# A nanobody interface on a glutamine amidotransferase-like protein

A proline, the second of two in succession in a surface loop, was the most distinctive residue of the site studied on a type 1 glutamine amidotransferase-like domain-containing protein from Actinomycetes. The binder was a nanobody, numbered sequentially along its chain, as was the target. All structures and binding effects described here were computed, and none was measured.

Target: MLYVAGGNTVVLLASLRRRGADVVLIEKVRAGLPYIGSSAGSIVTGPSLEPVSIMDDPSEAPELTDRNGLGLVDTVVIPHADGALPPYPPELITQIKQTYDSEYPLTFLDDDQALLVENGPPRLIASP

Starting nanobody: EVQLVESGGGLVQAGGSLRLSCVASGITIGHPPLAWYRQPPGNERDWVATIGSTPTLYADSVKGRFTVSRDNAKNTLYLQMNSLEPEDTATYYCWDNRNEIWGQGTLVTVSS

A model of the two together, with the target as the first chain:
């Protein structure tokens, strides 16, 4: 089982791609390695980092020009969905939903939740 | 030592404008996310705007009237407030998420 935690998702994805760790990670998870992601670790598994760009500043990894995620799941995770973190109140989370809901399936993740990926539909679990 | 200091508040008549400043020391303002909040007298803090490197998002109550900008050379975040209404009366705070700190606040009073 692999657990990937938070930080800036653009920095995380850039780090994975720099040494090809993304390819190995995708192969292992598709072969059945259980994967748990919280915050950045959950967002990176989806199709795109664009819906969270207000949360995870792309300028912190300017070398990352392709902001598609790992493609392990078909949904974009929106973190901090309980509205408890000051820059991301419930009204802001609602605006993200209104902007991107027609383009991507969205999964809203509270700060005490994580995403479990097991080569199938992902599940929300309590954060370990 | 990391500090945020808001300034530019004061008394203004309805329909007027003010520009607030949030000056940072010990951090670089160019590292979002940053936010503006306000606390009306006797009420909870209300979200005003969140500043990212992509679009800035605004509360619906201020959209079209308030604009966030920044000057990286001065390490300063600005809130331009136009068409002020008495309901905009509040203490205005900036928030730096990276360091999890608030500024001290600056009072804006809008008279009718």
């Amino acid at each position: 089982m692999l657990y990937v935690a938070g930080g800036n998702t653009v920095v995380l994805l850039a780090s994975l791609r720099r040494r090809g760790a993304d390819v190995v990670l995708i192969e292992k998870v598709r072969a059945g390695l259980p994967y748990i992601g919280s915050s950045a670790g959950s967002i990176v598994t989806g199709p795109s980092l664009e819906p969270v760009s207000i949360m995870d500043d792309p300028s912190e990894a300017p070398e990352l020009t392709d902001r598609n995620g790992l493609g392990l799941v078909d949904t974009v995770v929106i973190p901090h969905a309980d509205g408890a973190l000051p820059p991301y109140p419930p009204e802001l989370i609602t605006q993200i939903k209104q902007t991107y809901d027609s383009e991507y399936p969205l999964t809203f993740l509270d700060d005490d939740q994580a995403l479990l990926v097991e080569n199938g539909p992902p599940r929300l679990i309590a954060s370990p | 030592e990391v500090q945020l200091v808001e300034s530019g508040g004061g008394l203004v008549q309805a329909g007027g404008s003010l520009r607030l400043s949030c000056v940072a020391s010990g951090i670089t303002i160019g590292h979002p996310p940053l936010a503006w909040y306000r606390q009306p007298p006797g009420n909870e803090r209300d979200w005003v705007a969140t500043i990212g490197s992509t679009p800035t998002l605004y509360a619906d109550s201020v959209k079209g009237r308030f604009t966030v900008s920044r000057d990286n050379a001065k390490n300063t975040l600005y809130l331009q407030m136009n068409s002020l209404e008495p309901e905009d009366t509040a203490t205005y705070y900036c928030w730096d998420n990276r360091n999890e700190i608030w500024g001290q606040g600056t009072l804006v009073t809008v008279s009718s």

The proline was target Pro87, surrounded in the starting model by binder Pro33, Ala35, Thr50, Trp95 and Asn97. Nearby, binder Leu57 rested on the helical target residues Ile54 and Leu92. Every swap below was made in the binder, and each mutant was compared with the parent sequence, meaning the best design up to that point.

## Around the target's proline loop

Mutant 1, p.Pro33Phe with p.Asn97Val, was predicted to destabilize the complex. In the parent sequence, Pro33 lay against target Pro87 and Tyr88, and Asn97 also touched Pro87. The mutant could not be placed reliably, so its contacts were unknown. A phenyl ring may have been too large here, but the swaps could not be separated, and both were discarded.

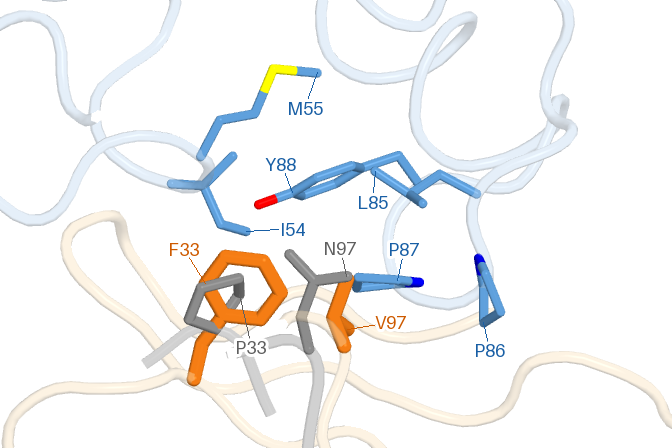
Swaps p.Pro33Phe and p.Asn97Val laid onto the parent's pose near target Pro87 and Tyr88, with old side chains gray, new ones orange and target residues blue. Each close-up shows one of several predicted models, with close polar atoms joined by dashes; the text counts only contacts that most of the models share.

Following p.Thr50Tyr with p.Asn97Val in mutant 2, predicted affinity decreased. Thr50 had fitted among target Ile54, Pro87 and Leu92 while hydrogen-bonding to the Pro87 backbone. No dependable binding geometry emerged. Tyrosine would probably struggle to fit the same space, although Val97, shared with mutant 1, could also have been responsible. Neither swap was kept.

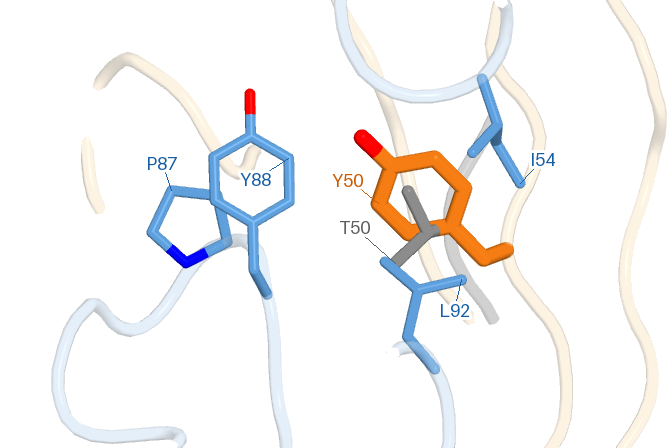
Swap p.Thr50Tyr among target Ile54, Pro87, Tyr88 and Leu92.

When p.Ala35Glu and p.Pro55Val were introduced in mutant 3, modelled binding weakened. Ala35 had sat against target Pro87, whereas Pro55 only grazed target Ile54. The mutant's placement was uncertain. A carboxylate pressed against a proline ring would shed water without gaining a charged partner, which was one possible explanation. The starting design remained the parent sequence.

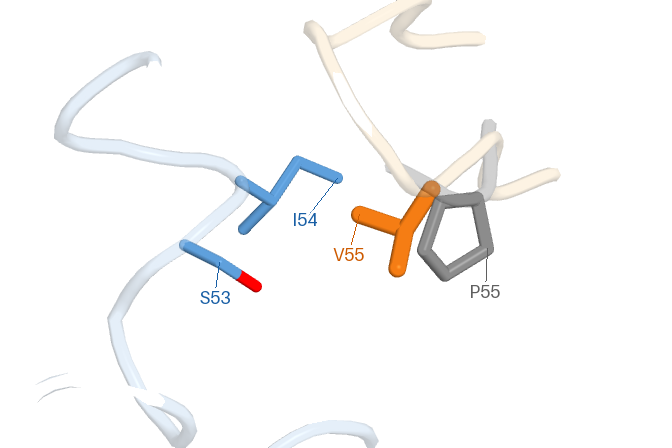
Swap p.Pro55Val laid onto the parent's pose beside target Ser53 and Ile54.

## CDR2 and the target's helices

Mutant 4 modelled p.Pro55Val alone, which appeared to enhance binding greatly. Valine settled against target Ile54, a suitable partner for a branched hydrophobic side chain. The nanobody also shifted, bringing Pro33 onto target Ile54, Met55 and Asp56 and away from Tyr88. Binder Tyr37 lost its packing on target Pro86, and Thr50 its hydrogen bond to Pro87. This mutant became the parent sequence, and its result implicated Glu35 in the setback of mutant 3.

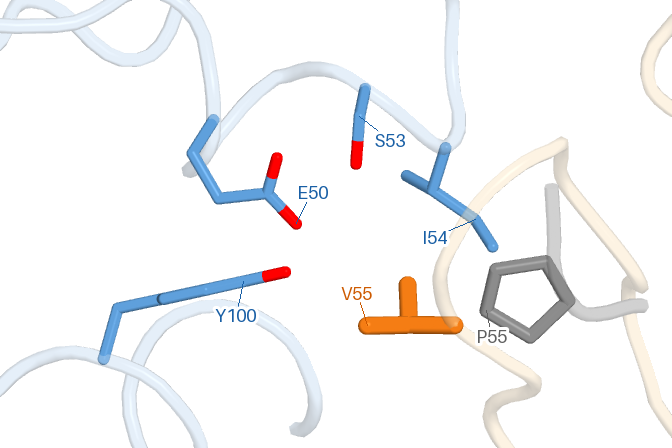
Swap p.Pro55Val with target Glu50, Ser53, Ile54 and Tyr100.

In the computational screen, p.Thr54Asp with p.Leu57Tyr (mutant 5) was predicted to strengthen binding. Thr54 had hydrogen-bonded to target Glu50 and Ser53, whereas Asp54 formed a salt bridge with target Arg67. Tyr57 covered the same target residues as the leucine had: Ile54, Leu92, Gln95 and Ile96. The nanobody moved again, returning Pro33 from its new partners to target Pro87 and Tyr88, and Tyr37 to target Pro86. The charge pair, the broader ring or both may have helped, and both swaps were carried forward.

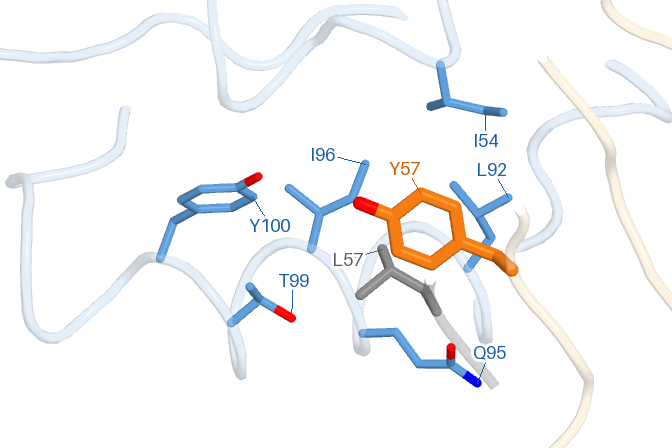
Swap p.Leu57Tyr against target Ile54, Leu92, Gln95 and Ile96.

Mutant 6, p.Thr50Asn with p.Ala59Thr, gave a large loss of predicted affinity and was set aside. Thr50, again hydrogen-bonded to the target Pro87 backbone, also packed against Ile54 and Leu92, while Ala59 only brushed target Glu91 and Gln95. No reliable complex was obtained. Asparagine can donate a hydrogen bond but lacks threonine's methyl group, so it may have suited these nonpolar neighbours poorly.

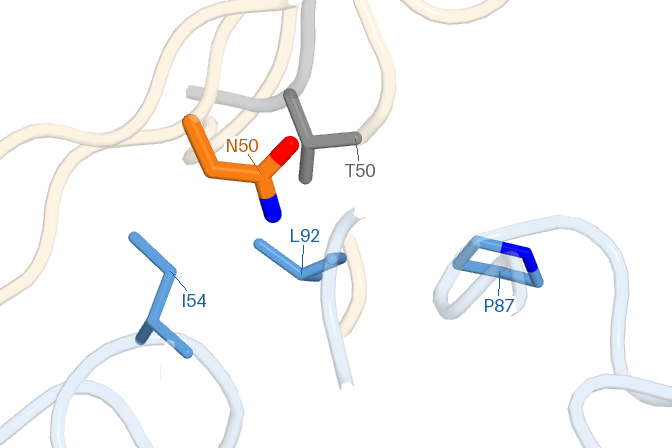
Swap p.Thr50Asn beside target Ile54, Pro87 and Leu92.

Mutant 7, p.Gly30Ser with p.Val55Arg, was predicted to stabilize the complex. Position 30 had no lasting target contact with either side chain. Arg55 exchanged valine's packing on target Ile54 for a salt bridge with Glu50 and hydrogen bonds to target Ser53 and Tyr100. Elsewhere, binder His31 gained a hydrogen bond to target Asp57, and binder Arg98 paired with target Glu60. Arginine's reach and charge offered the likelier explanation, though an indirect effect of Ser30 was not excluded. Both swaps entered the parent sequence.

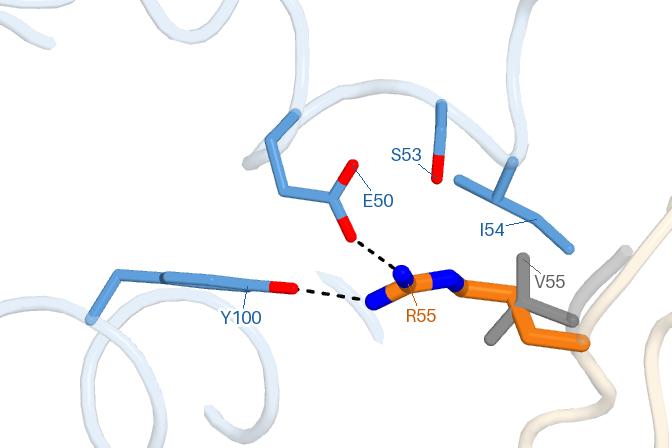
Swap p.Val55Arg with target Glu50, Ser53, Ile54 and Tyr100.

After p.Pro32Ile with p.Tyr57Asn in mutant 8, predicted affinity decreased sharply. Pro32 had made only marginal contact with target Asp57, but Tyr57 had spanned target Ile54, Leu92, Gln95 and Ile96. The mutant had no trustworthy pose. A short amide would probably cover this largely hydrophobic patch poorly, and removing the proline might also have loosened CDR1. Both swaps were dropped.

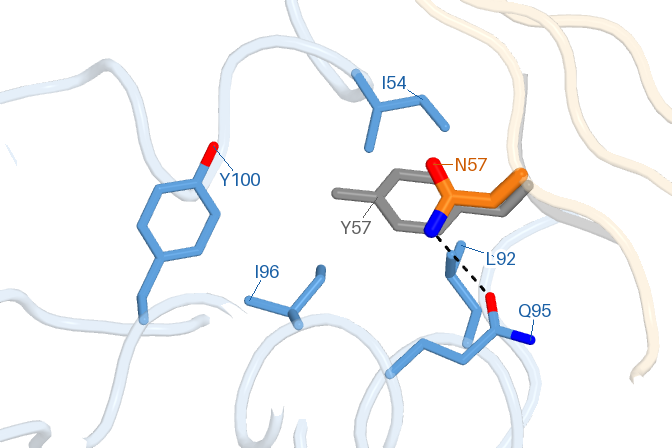
Swap p.Tyr57Asn facing target Ile54, Leu92, Gln95 and Ile96.

## CDR1, CDR3 and neighbouring positions

With p.Pro33Asp introduced in mutant 9, modelled binding weakened markedly. Aspartate hydrogen-bonded to target Tyr88 but gave up proline's packing on that residue and Pro87. Binder Arg98 gained a salt bridge with target Asp57, yet His31 lost its bond to that aspartate, and Arg55 its links to target Glu50 and Ser53. The new polar contacts apparently could not replace a compact nonpolar fit and the network that accompanied it. Pro33 was retained.

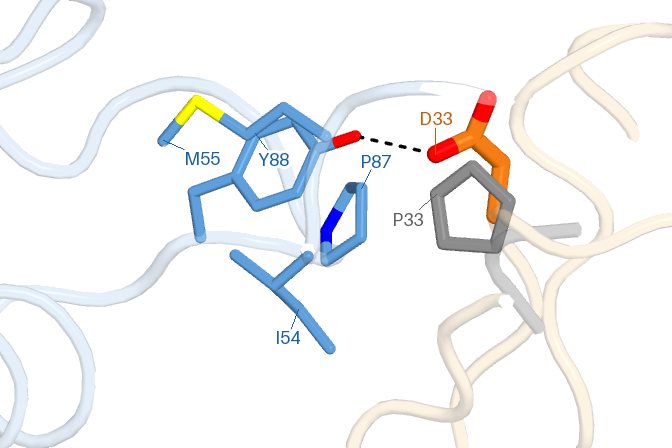
Swap p.Pro33Asp near target Ile54, Met55, Pro87 and Tyr88.

Mutant 10 modelled p.Ala35Met with p.Ala59Gly, which appeared to impair binding severely. Methionine packed against target Pro87, which Ala35 by then only skimmed, and position 59 stayed at the margin of target Glu91 and Gln95. Binder Trp47 gained contact with Gln95. However, Pro33 came away from target Pro87 and Tyr88, and Thr50 lost its hydrogen bond to the Pro87 backbone. The longer side chain may have displaced its neighbours, although glycine's flexibility could have contributed. The mutant was discarded.

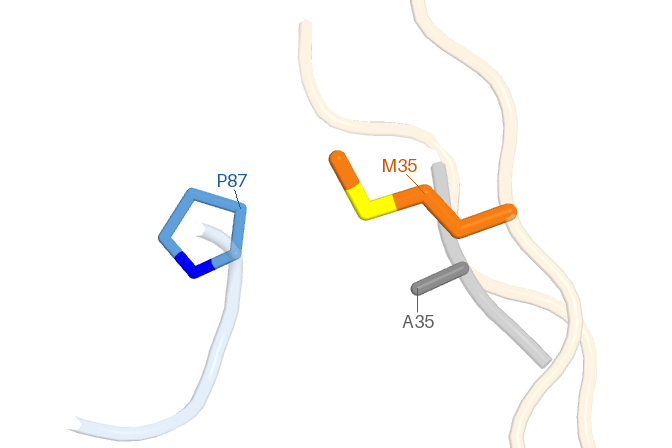
Swap p.Ala35Met beside target Pro87.

In the screen, p.Asn99His (mutant 11) was predicted to leave binding essentially unchanged. Neither side chain made persistent contact with the target, consistent with this CDR3 position lying outside the interface. The parent sequence kept Asn99.

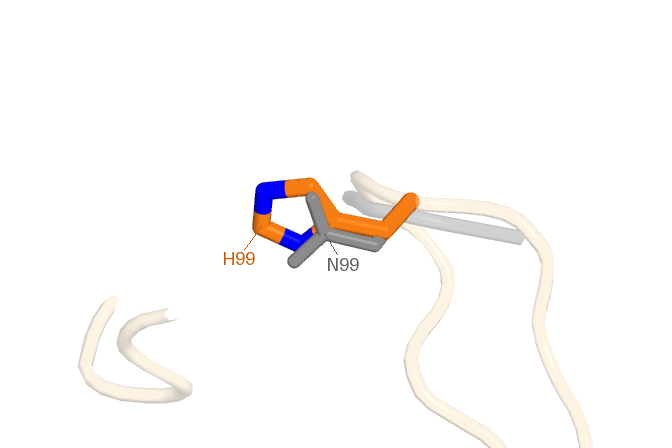
Swap p.Asn99His, with no target residue close enough to be drawn.

## The polar rim and the adjoining hydrophobic surface

Mutant 12, p.Thr50Asn with p.Asp54Gln, showed a large loss of predicted affinity, and no credible pose was found. It removed both the threonine nestled against target Pro87 and the charge that paired with target Arg67. Asn50 had now appeared in two much poorer mutants, which cast suspicion on it, though it was never tested alone. Neither swap was kept.

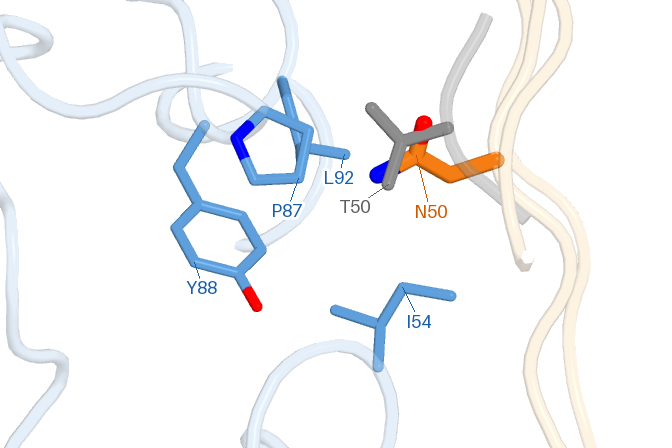
Swap p.Thr50Asn among target Ile54, Pro87, Tyr88 and Leu92.

Mutant 13, p.His31Ile with p.Arg55Thr, was predicted to destabilize the complex. Ile31 could not reproduce histidine's hydrogen bond and merely brushed target Asp57 and Glu60. Thr55, short and uncharged, lost arginine's bonds to target Glu50, Ser53 and Tyr100, leaving only slight contact with Ser53 and Ile54. The salt bridge from binder Arg98 to target Glu60 also disappeared. Both swaps plausibly left the acidic rim short of partners, and the parent sequence stood.

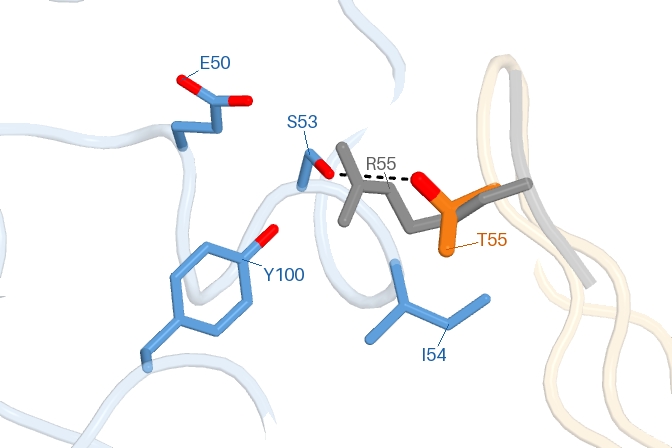
Swap p.Arg55Thr near target Glu50, Ser53, Ile54 and Tyr100.

Following p.Arg55Lys with p.Tyr57Leu in mutant 14, predicted affinity decreased. Lysine preserved the bonds to target Glu50 and Ser53 and lay against Ile54, but lacked the hydrogen bond to Tyr100. Leu57 held target Ile54 and Leu92 while losing Gln95 and Ile96, and binder His31 released target Asp57. Keeping the charge and the hydrophobic character was apparently insufficient, perhaps because the guanidinium group and aromatic ring engaged more partners. Neither swap was adopted.

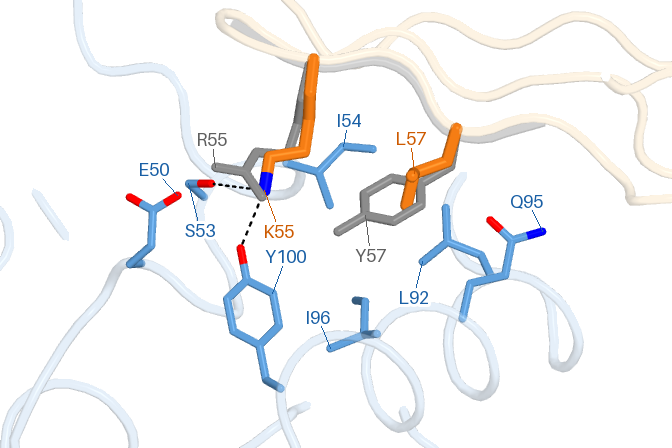
Swaps p.Arg55Lys and p.Tyr57Leu with target Glu50, Ser53, Ile54, Leu92, Gln95, Ile96 and Tyr100.

When p.Arg55Tyr was introduced in mutant 15, modelled binding weakened greatly, and the complex could not be positioned with confidence. Tyrosine removed the charge facing target Glu50. Since uncharged valine had been accommodated here in earlier parents, the bulk and rigidity of the ring probably mattered too. Arg55 was retained.

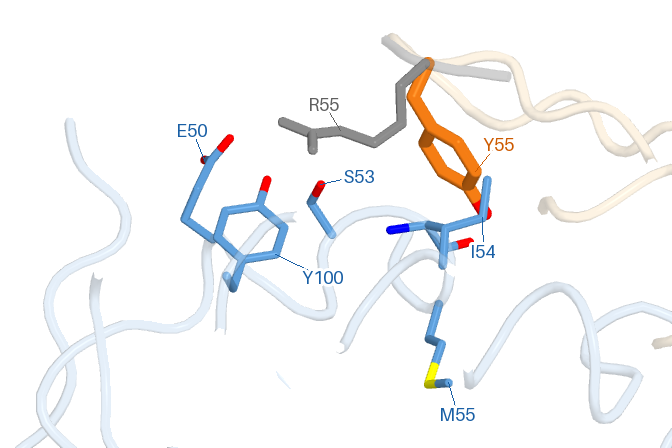
Swap p.Arg55Tyr laid onto the parent's pose near target Glu50, Ser53, Ile54 and Tyr100.

Mutant 16 modelled p.Ala35Trp with p.Ala59His, which appeared to impair binding severely. The alanines had only lightly touched the target, Ala35 at Pro87 and Ala59 at Glu91 and Gln95. No reliable pose resulted, and both swaps were dropped. Together with the glutamate and methionine mutants, this suggested little spare room at position 35, although each carried a second swap.

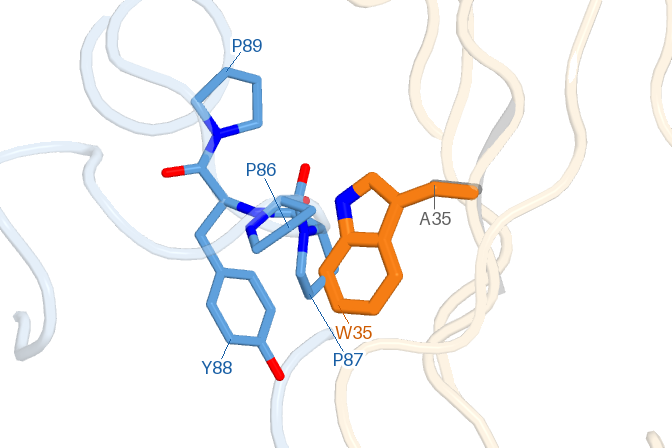
Swap p.Ala35Trp laid onto the parent's pose beside target Pro86, Pro87, Tyr88 and Pro89.

In the screen, p.Ser53Trp with p.Tyr57Ile (mutant 17) was predicted to weaken binding substantially. Binder Ser53 had touched target Pro58, and tryptophan extended this contact to Asp56 and Asp57. Ile57 kept target Ile54 and Gln95 but traded Leu92 and Ile96 for Thr99 and Tyr100. Binder His31 lost its hydrogen bond to target Asp57, and Trp95 left target Pro87. The new contacts seemingly came at the expense of established ones, and neither swap was kept.

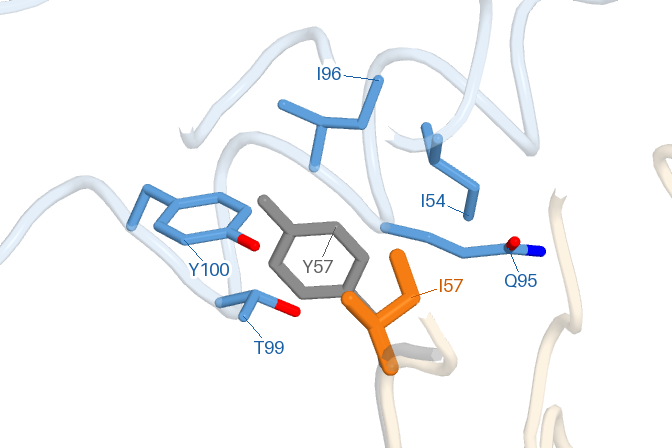
Swap p.Tyr57Ile near target Ile54, Gln95, Ile96, Thr99 and Tyr100, with the parent laid onto the mutant's pose.

## The assembled interface

The best design overall was mutant 7, which differed from the start by p.Gly30Ser, p.Thr54Asp, p.Pro55Arg and p.Leu57Tyr. It was predicted to bind far better than the starting nanobody, with a confidently modelled interface.

Final nanobody: EVQLVESGGGLVQAGGSLRLSCVASGITISHPPLAWYRQPPGNERDWVATIGSDRTYYADSVKGRFTVSRDNAKNTLYLQMNSLEPEDTATYYCWDNRNEIWGQGTLVTVSS

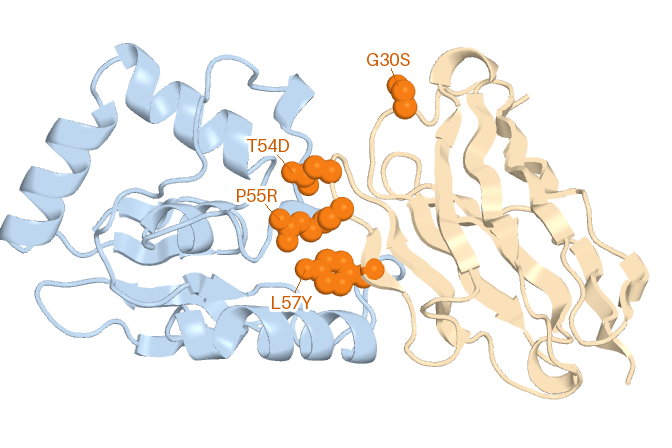
The whole final complex, with the target pale blue, the binder pale orange and side chains that differ from the start as orange spheres.

At the target's proline loop, the predictions favored a close, compact fit: Pro33 against Pro87 and Tyr88, a small residue at position 35, and Thr50 combining nonpolar packing with a hydrogen bond to the Pro87 backbone. Binder Tyr37, Trp47, Trp95 and Trp102, which were never varied, supplied aromatic cover along this loop. On the helical patch of target Ile54, Leu92, Gln95 and Ile96, the favored designs carried tyrosine at position 57.

At the rim, the predictions favored complementary polar groups: binder Arg55 for target Glu50, Ser53 and Tyr100, binder Asp54 for target Arg67, binder His31 for target Asp57, and binder Arg98 for target Glu60. They argued most directly against aspartate at binder position 33, glutamate at 35 and tyrosine at 55. Paired swaps further suggested avoiding bulk at 33, 35, 50 and 53, and a short amide at 50 or 57. Added contacts tended to go unrewarded when the nanobody's hold on target Pro87 loosened in exchange.